# Designing a minibinder for an ABM domain protein

The target is an ABM domain-containing protein from Gammaproteobacteria. The site is a largely helical surface that mixes nonpolar and charged side chains, and the binder is an 82-residue helical miniprotein.

Target sequence: MYGFILHAHTRPERAEAFEQLFRAYVEPSRAEPGCVQYHMLRDAADPSQFIFFEVWASREAFAEHTALPHMRAFSERRMDYLQRDFEIREIEMLSA

Starting binder: GPLTPAEERERRLRAVIREYLEGILREHPDDGEVQEAAREILARLDAGEESTAEPLFSRVIKMMMKHGLDDAEFVDAYMDAL

The predicted pose of the binder on its target:
Amino acid sequence: MYGFILHAHTRPERAEAFEQLFRAYVEPSRAEPGCVQYHMLRDAADPSQFIFFEVWASREAFAEHTALPHMRAFSERRMDYLQRDFEIREIEMLSA
Amino acid sequence: GPLTPAEERERRLRAVIREYLEGILREHPDDGEVQEAAREILARLDAGEESTAEPLFSRVIKMMMKHGLDDAEFVDAYMDAL
């Protein structure tokens, strides 16, 4: 299993756009064969700060996800939405 | 009466969605699955059943992902109108 917490520090003026886009991606991402957990979160106090809690069956499954056309297209333009690049912290699942 | 700023934005967003889907119909004339999917979303837009554009935006994104269409141009246009 490959699990992580991803922090997206969006530009305030792009936060709504980021939210609408990635909310549209949640259901299709959960439907990917390698997706075990997929949760899109927002900081309760700062609407520009998003968190993704993701668990994939393997690093290869996550690599397949990031290689999808829409993910690659977003990656090329991500700094139009972000104040700084994504911050990813790998995690270990200690409970079910 | 005149539209509120929020209502004007929703009209702009719906116009972006319509223009893009009509372009898809023109650009993919021989793709029956894409034609059917695009027309289904246009029918929902015309029916006026959604209170905001976001559910329609989500349907367009899902259609594009299912059919391998590049969503960057549409996303940029929608987000510029947002």

All structures and outcomes here come from prediction, not measurement, and real binding may differ. Each trial changes the template, meaning the best binder so far.

## Trial 1: Lys62Leu/Met79Phe

Q: In binder helix 3, Lys62 forms a salt bridge with target Glu27; in helix 4, Met79 touches target Ala17 and Leu21. Does Lys62Leu/Met79Phe leave predicted binding unchanged?

A: No, it rises sharply, and this becomes the template. The binder repositions, with Leu62 against target Glu27 and Pro28, and Phe79 among target Leu21, Ala73, Phe74, Arg77 and Tyr81. Burying more nonpolar surface may help, but neither change is tested alone.

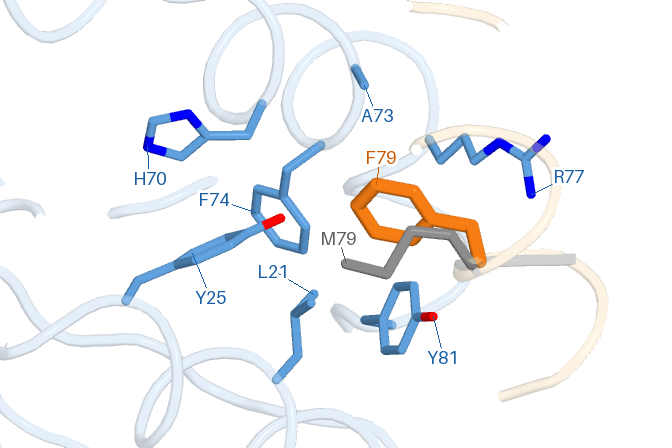
Met79Phe near target Leu21, Phe74 and Tyr81, with the old binder overlaid on the new pose (old side chain gray, new orange, target residues blue). Only one of the repeated predictions is pictured each time, with dashes for its possible hydrogen bonds; the text follows the consensus of the predictions, so the two can differ.

## Trial 2: Asp70Trp

Q: Asp70, in a binder loop, touches target Pro69 and pairs with target Arg72. Does Asp70Trp undermine the template's predicted binding?

A: Yes, severely. The binder shifts and Trp70 lies against target Tyr25, His70 and Ala73. The bulky ring probably forces a poorer fit, besides removing the salt bridge.

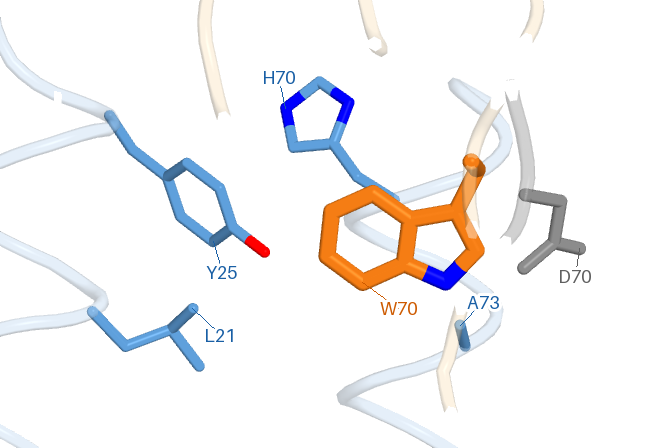
Asp70Trp near target Tyr25, His70 and Ala73, with the old binder overlaid.

## Trial 3: Ile61Val/Leu62Lys

Q: In binder helix 3, Ile61 touches target Pro28 and His70, while Leu62 touches target Glu27 and Pro28. Is predicted binding better or worse after Ile61Val/Leu62Lys?

A: Much worse. Val61 keeps those neighbors and adds target Tyr25, but Lys62 meets only Pro28, without regaining its salt bridge. Either change could weaken the nonpolar cover over that proline.

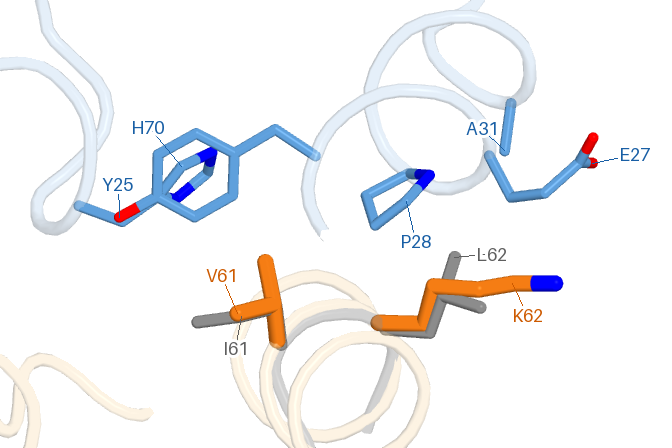
Ile61Val/Leu62Lys near target Tyr25, Glu27, Pro28 and His70.

## Trial 4: Ala53His

Q: Ala53, in binder helix 3, just grazes target Gln20. Is the target expected to be held less tightly after Ala53His?

A: No, about equally tightly, and the template stays. Histidine also only brushes Gln20, suggesting a peripheral position.

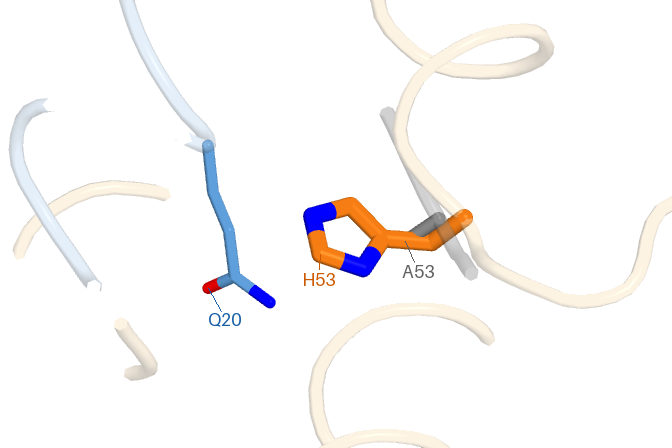
Ala53His beside target Gln20.

## Trial 5: Asp76Gln

Q: Asp76, in binder helix 4, makes a salt bridge and a backbone hydrogen bond with target Arg77. Quick check on Asp76Gln: predicted gain, loss or wash?

A: A gain, and it is carried forward. Gln76 hydrogen-bonds to target Glu76 and Arg77. The benefit may lie less in those bonds than in removing a short, charged side chain near the target's glutamate.

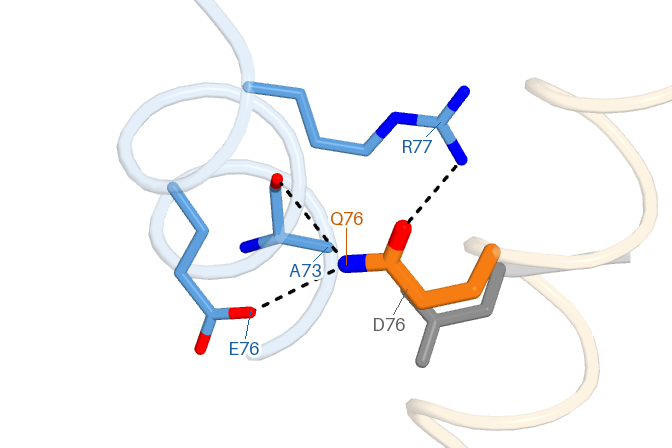
Asp76Gln near target Ala73, Glu76 and Arg77.

## Trial 6: Ile61Asn

Q: Binder Ile61 rests against target Pro28 and His70. Does Ile61Asn leave predicted binding unchanged?

A: No, it falls steeply. Asn61 still touches Pro28 and even hydrogen-bonds to His70, but that probably cannot repay placing a polar amide between the target's rings.

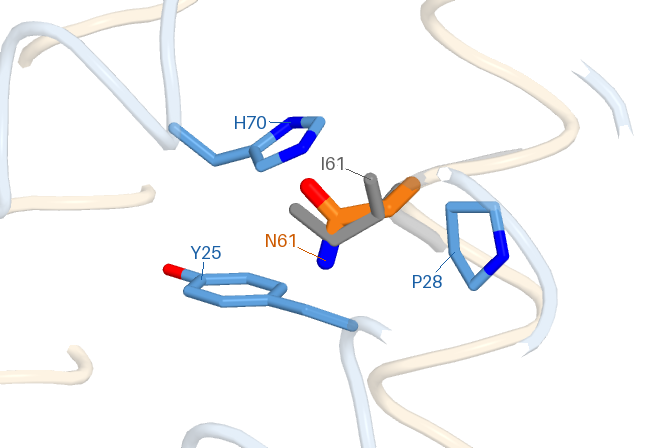
Ile61Asn near target Tyr25, Pro28 and His70.

## Trial 7: Phe57Trp

Q: Phe57, in binder helix 3, covers target Leu21, Ala24 and Tyr25. Does Phe57Trp undermine the template's modelled binding?

A: Yes, it does. Of those neighbors, Trp57 keeps only Ala24. The larger ring seems unable to settle where phenylalanine fits.

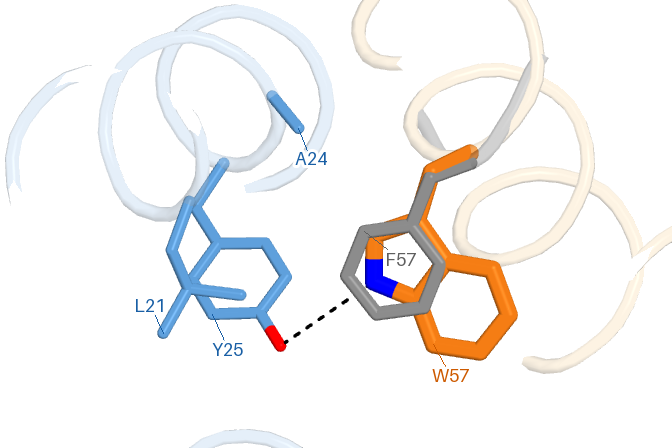
Phe57Trp near target Leu21, Ala24 and Tyr25.

## Trial 8: Asp80Lys

Q: Asp80, in binder helix 4, forms a salt bridge with target Arg77. Would the model have the binder doing better or worse after Asp80Lys?

A: Far worse. Lys80 hardly reaches Arg77, and binder Gln76 loses its backbone hydrogen bond to that arginine. Repulsion has probably replaced attraction.

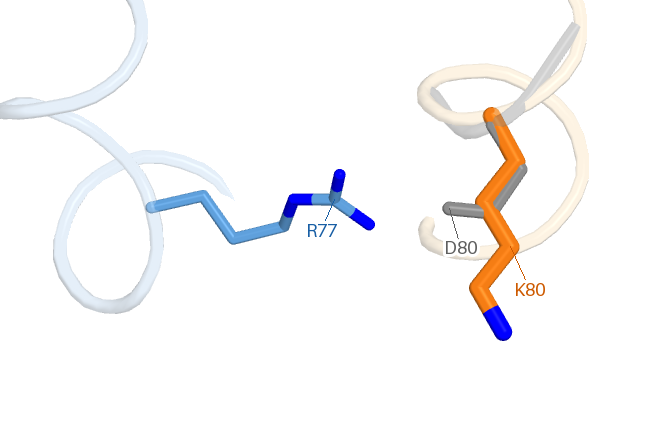
Asp80Lys beside target Arg77.

## Trial 9: Ser58Ala

Q: Ser58, in binder helix 3, touches target Ala24 and hydrogen-bonds to its backbone. Is the target predicted to be bound less tightly after Ser58Ala?

A: Yes, less tightly. Ala58 touches target Ala24 and Pro28, but a methyl group is probably too small to compensate for the lost hydrogen bond.

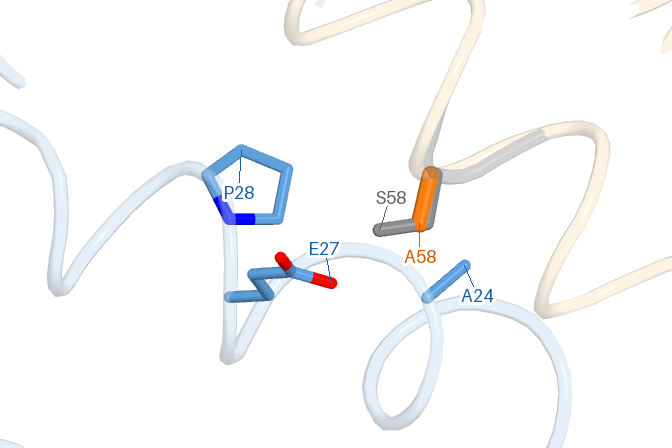
Ser58Ala near target Ala24, Glu27 and Pro28.

## Trial 10: Phe79Met

Q: Binder Phe79 sits among target Leu21, Ala73, Phe74 and Arg77. Is Phe79Met a computed gain, loss or wash?

A: A gain, giving a new template. Met79 keeps those neighbors and reaches target Tyr81; its flexible chain may fit the pocket better than a rigid ring. Since this restores the starting residue, Leu62 now looks the likelier source of the gain in trial 1.

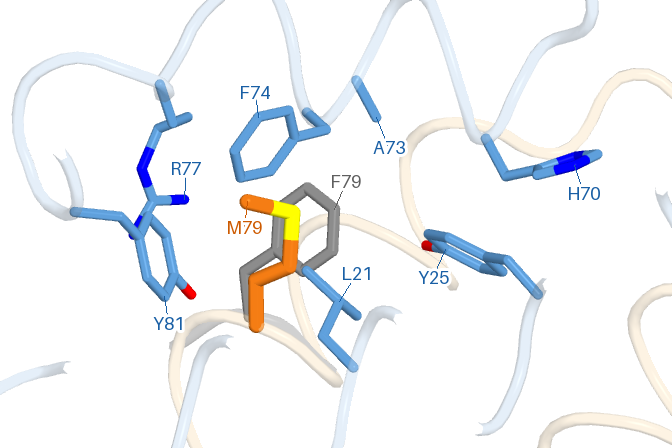
Phe79Met among target Leu21, Ala73, Phe74, Arg77 and Tyr81.

## Trial 11: Ser58Asp

Q: Binder Ser58 hydrogen-bonds to the backbone of target Ala24. Does Ser58Asp leave expected binding unchanged?

A: No, it drops sharply. Asp58 touches only target Pro28. A carboxylate cannot donate a hydrogen bond to a backbone carbonyl, and nearby target Glu27 may repel it.

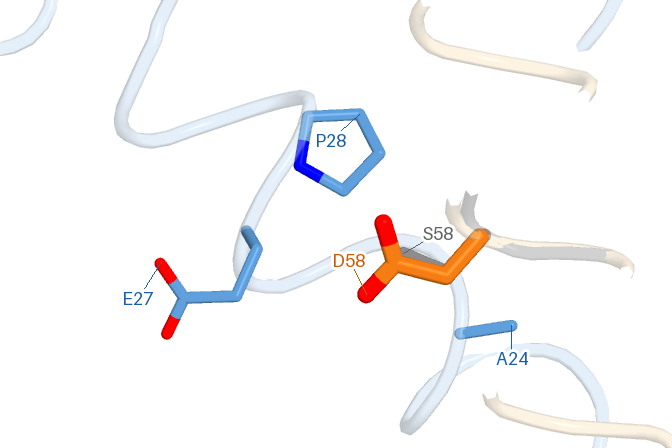
Ser58Asp near target Ala24, Glu27 and Pro28.

## Trial 12: Gln76Glu/Met79Gln

Q: Binder Gln76 hydrogen-bonds to target Ala73, Glu76 and Arg77, while binder Met79 fills the pocket by target Leu21 and Phe74. Does Gln76Glu/Met79Gln undermine predicted binding?

A: Yes, badly. The binder moves, its Glu76 has no lasting contact, and Gln79 lies by target Arg14, Ala17 and Tyr81. A polar amide may be unwelcome in the pocket, though this trial cannot separate the changes.

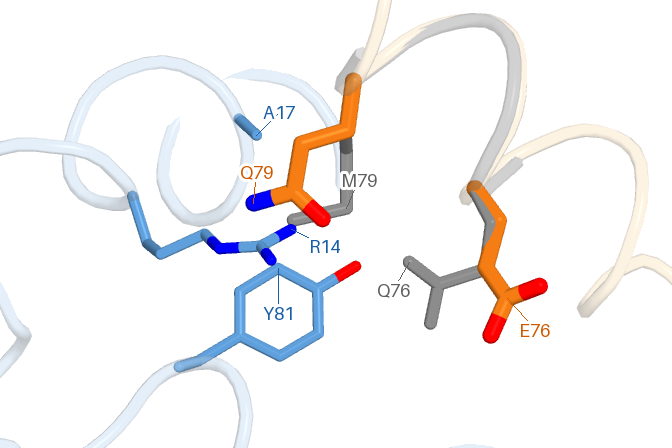
Gln76Glu/Met79Gln with target Arg14, Ala17 and Tyr81, and the old binder overlaid.

## Trial 13: Ser58Ile

Q: Binder Ser58 lies against target Ala24, bonded to its backbone. Is predicted binding better or worse after Ser58Ile?

A: Neither, it is similar, so serine stays. Ile58 touches target Ala24 and Pro28. Unlike alanine, it may bury enough surface to offset the missing hydrogen bond.

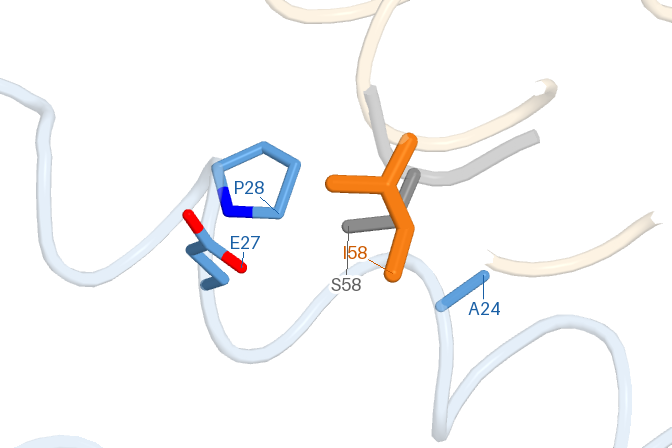
Ser58Ile near target Ala24, Glu27 and Pro28.

## Trial 14: Glu54Asp/Met79Tyr

Q: Glu54, in binder helix 3, touches target Arg23 and Ala24, and binder Met79 spans the pocket from target Leu21 to Tyr81. Is a looser hold expected after Glu54Asp/Met79Tyr?

A: Yes, much looser. Asp54 trades target Arg23 for Gln20. Tyr79 hydrogen-bonds to target Tyr25 and the His70 backbone but loses Arg77 and Tyr81. The ring may again fit poorly, although the shorter acid could share the blame.

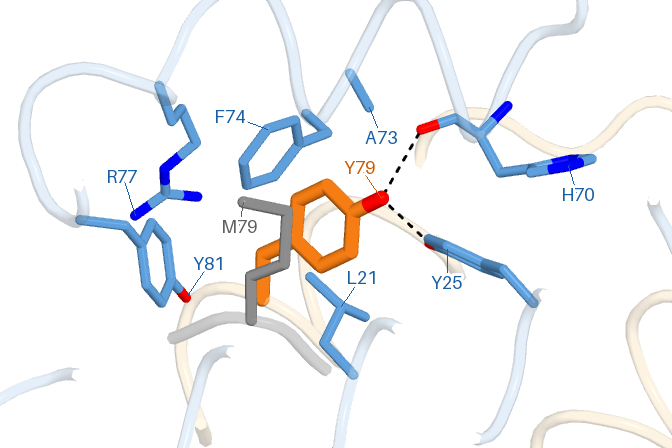
Met79Tyr among target Leu21, Tyr25, His70, Ala73 and Phe74.

## Trial 15: Gln76Thr

Q: Binder Gln76 hydrogen-bonds to target Glu76, Arg77 and the Ala73 backbone. Quick check on Gln76Thr: modelled gain, loss or wash?

A: A wash, and the template stays. Thr76 only skims target Ala73 and Arg77, so glutamine's hydrogen bonds appear dispensable.

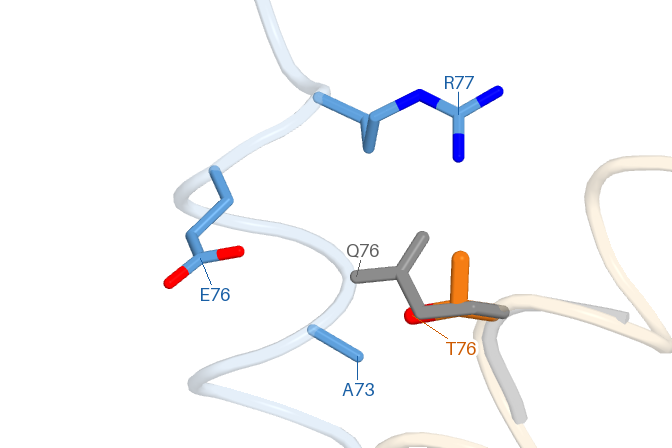
Gln76Thr near target Ala73, Glu76 and Arg77.

## Trial 16: Gln76Glu

Q: Binder Gln76 touches target Ala73, Glu76 and Arg77. Does Gln76Glu alone leave predicted binding unchanged?

A: Yes, roughly, and it is not adopted. A salt bridge with target Arg77 may balance the like charge of target Glu76. This points to Met79Gln as the main problem in trial 12.

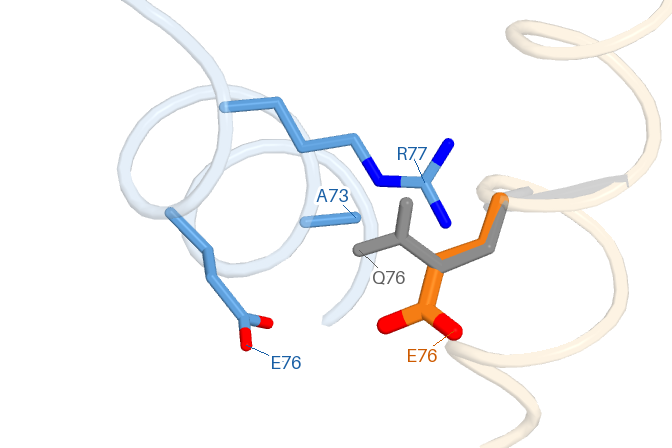
Gln76Glu near target Ala73, Glu76 and Arg77.

## Trial 17: Asp70Met

Q: Binder Asp70 touches target Pro69 and pairs with target Arg72. Does Asp70Met undermine the template's computed binding?

A: Yes, it weakens it. Met70 keeps the proline contact but cannot form the salt bridge. As with tryptophan, losing the charge probably costs.

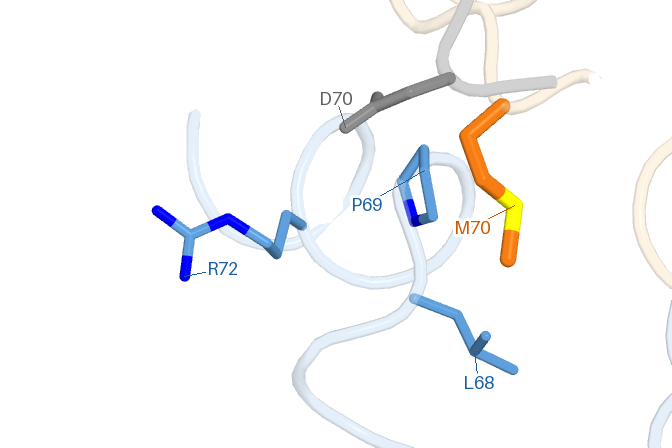
Asp70Met near target Leu68, Pro69 and Arg72.

## Trial 18: Glu10Arg/Asp70Met

Q: Glu10, in binder helix 1, brushes target Gln20, and binder Asp70 pairs with target Arg72. Is expected binding better or worse after Glu10Arg/Asp70Met?

A: Worse. Arg10 finds no consistent partner, and Met70 touches only target Pro69. Asp70Met alone also loses ground, so the missing salt bridge could account for this.

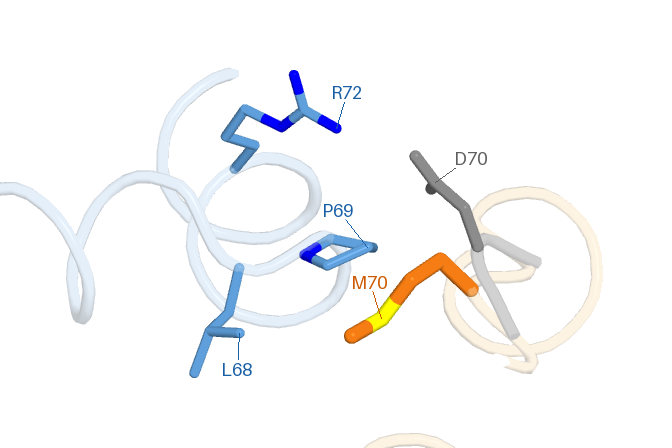
Asp70Met near target Leu68, Pro69 and Arg72.

## Trial 19: Asp80Glu

Q: Binder Asp80 pairs with target Arg77. Is the target predicted to be bound less tightly after Asp80Glu?

A: No, about equally tightly, so the template stays. Glu80 keeps the salt bridge, suggesting that charge matters more than length.

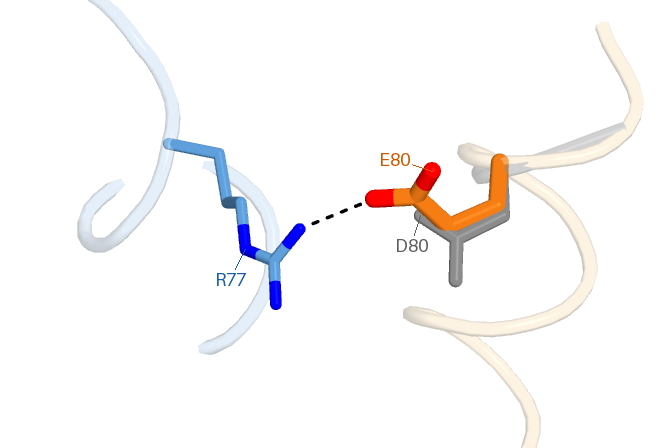
Asp80Glu beside target Arg77.

## What the predictions favor

The best design is the template from trial 10, which differs from the start by Lys62Leu/Asp76Gln. It is predicted to bind far better, with a confidently modelled interface.

Final binder: GPLTPAEERERRLRAVIREYLEGILREHPDDGEVQEAAREILARLDAGEESTAEPLFSRVILMMMKHGLDDAEFVQAYMDAL

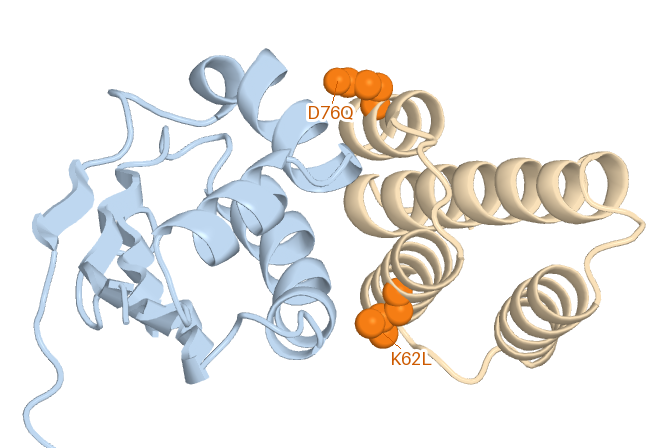
The final complex, with the target pale blue, the binder pale orange and side chains that differ from the start as orange spheres.

The predictions favor a nonpolar center of well-fitted side chains. Binder Phe57 covers target Leu21, Ala24 and Tyr25; binder Ile61 and Leu62 cover target Pro28; and flexible binder Met79 fills the pocket by target Phe74 and Tyr81.

Around that center, they favor acids at binder positions 70 and 80, facing target Arg72 and Arg77. Binder position 58 needs serine's hydrogen bond or, apparently, isoleucine's bulk. At binder position 76, glutamine beats aspartate, and threonine or glutamate does about as well as glutamine.

In the binder, the predictions argue against tryptophan at 57 or 70, alanine or aspartate at 58, a positive charge at 80, rings at 79, and polar amides at 61 and probably 79. A new hydrogen bond does not by itself make up for a poorer nonpolar fit.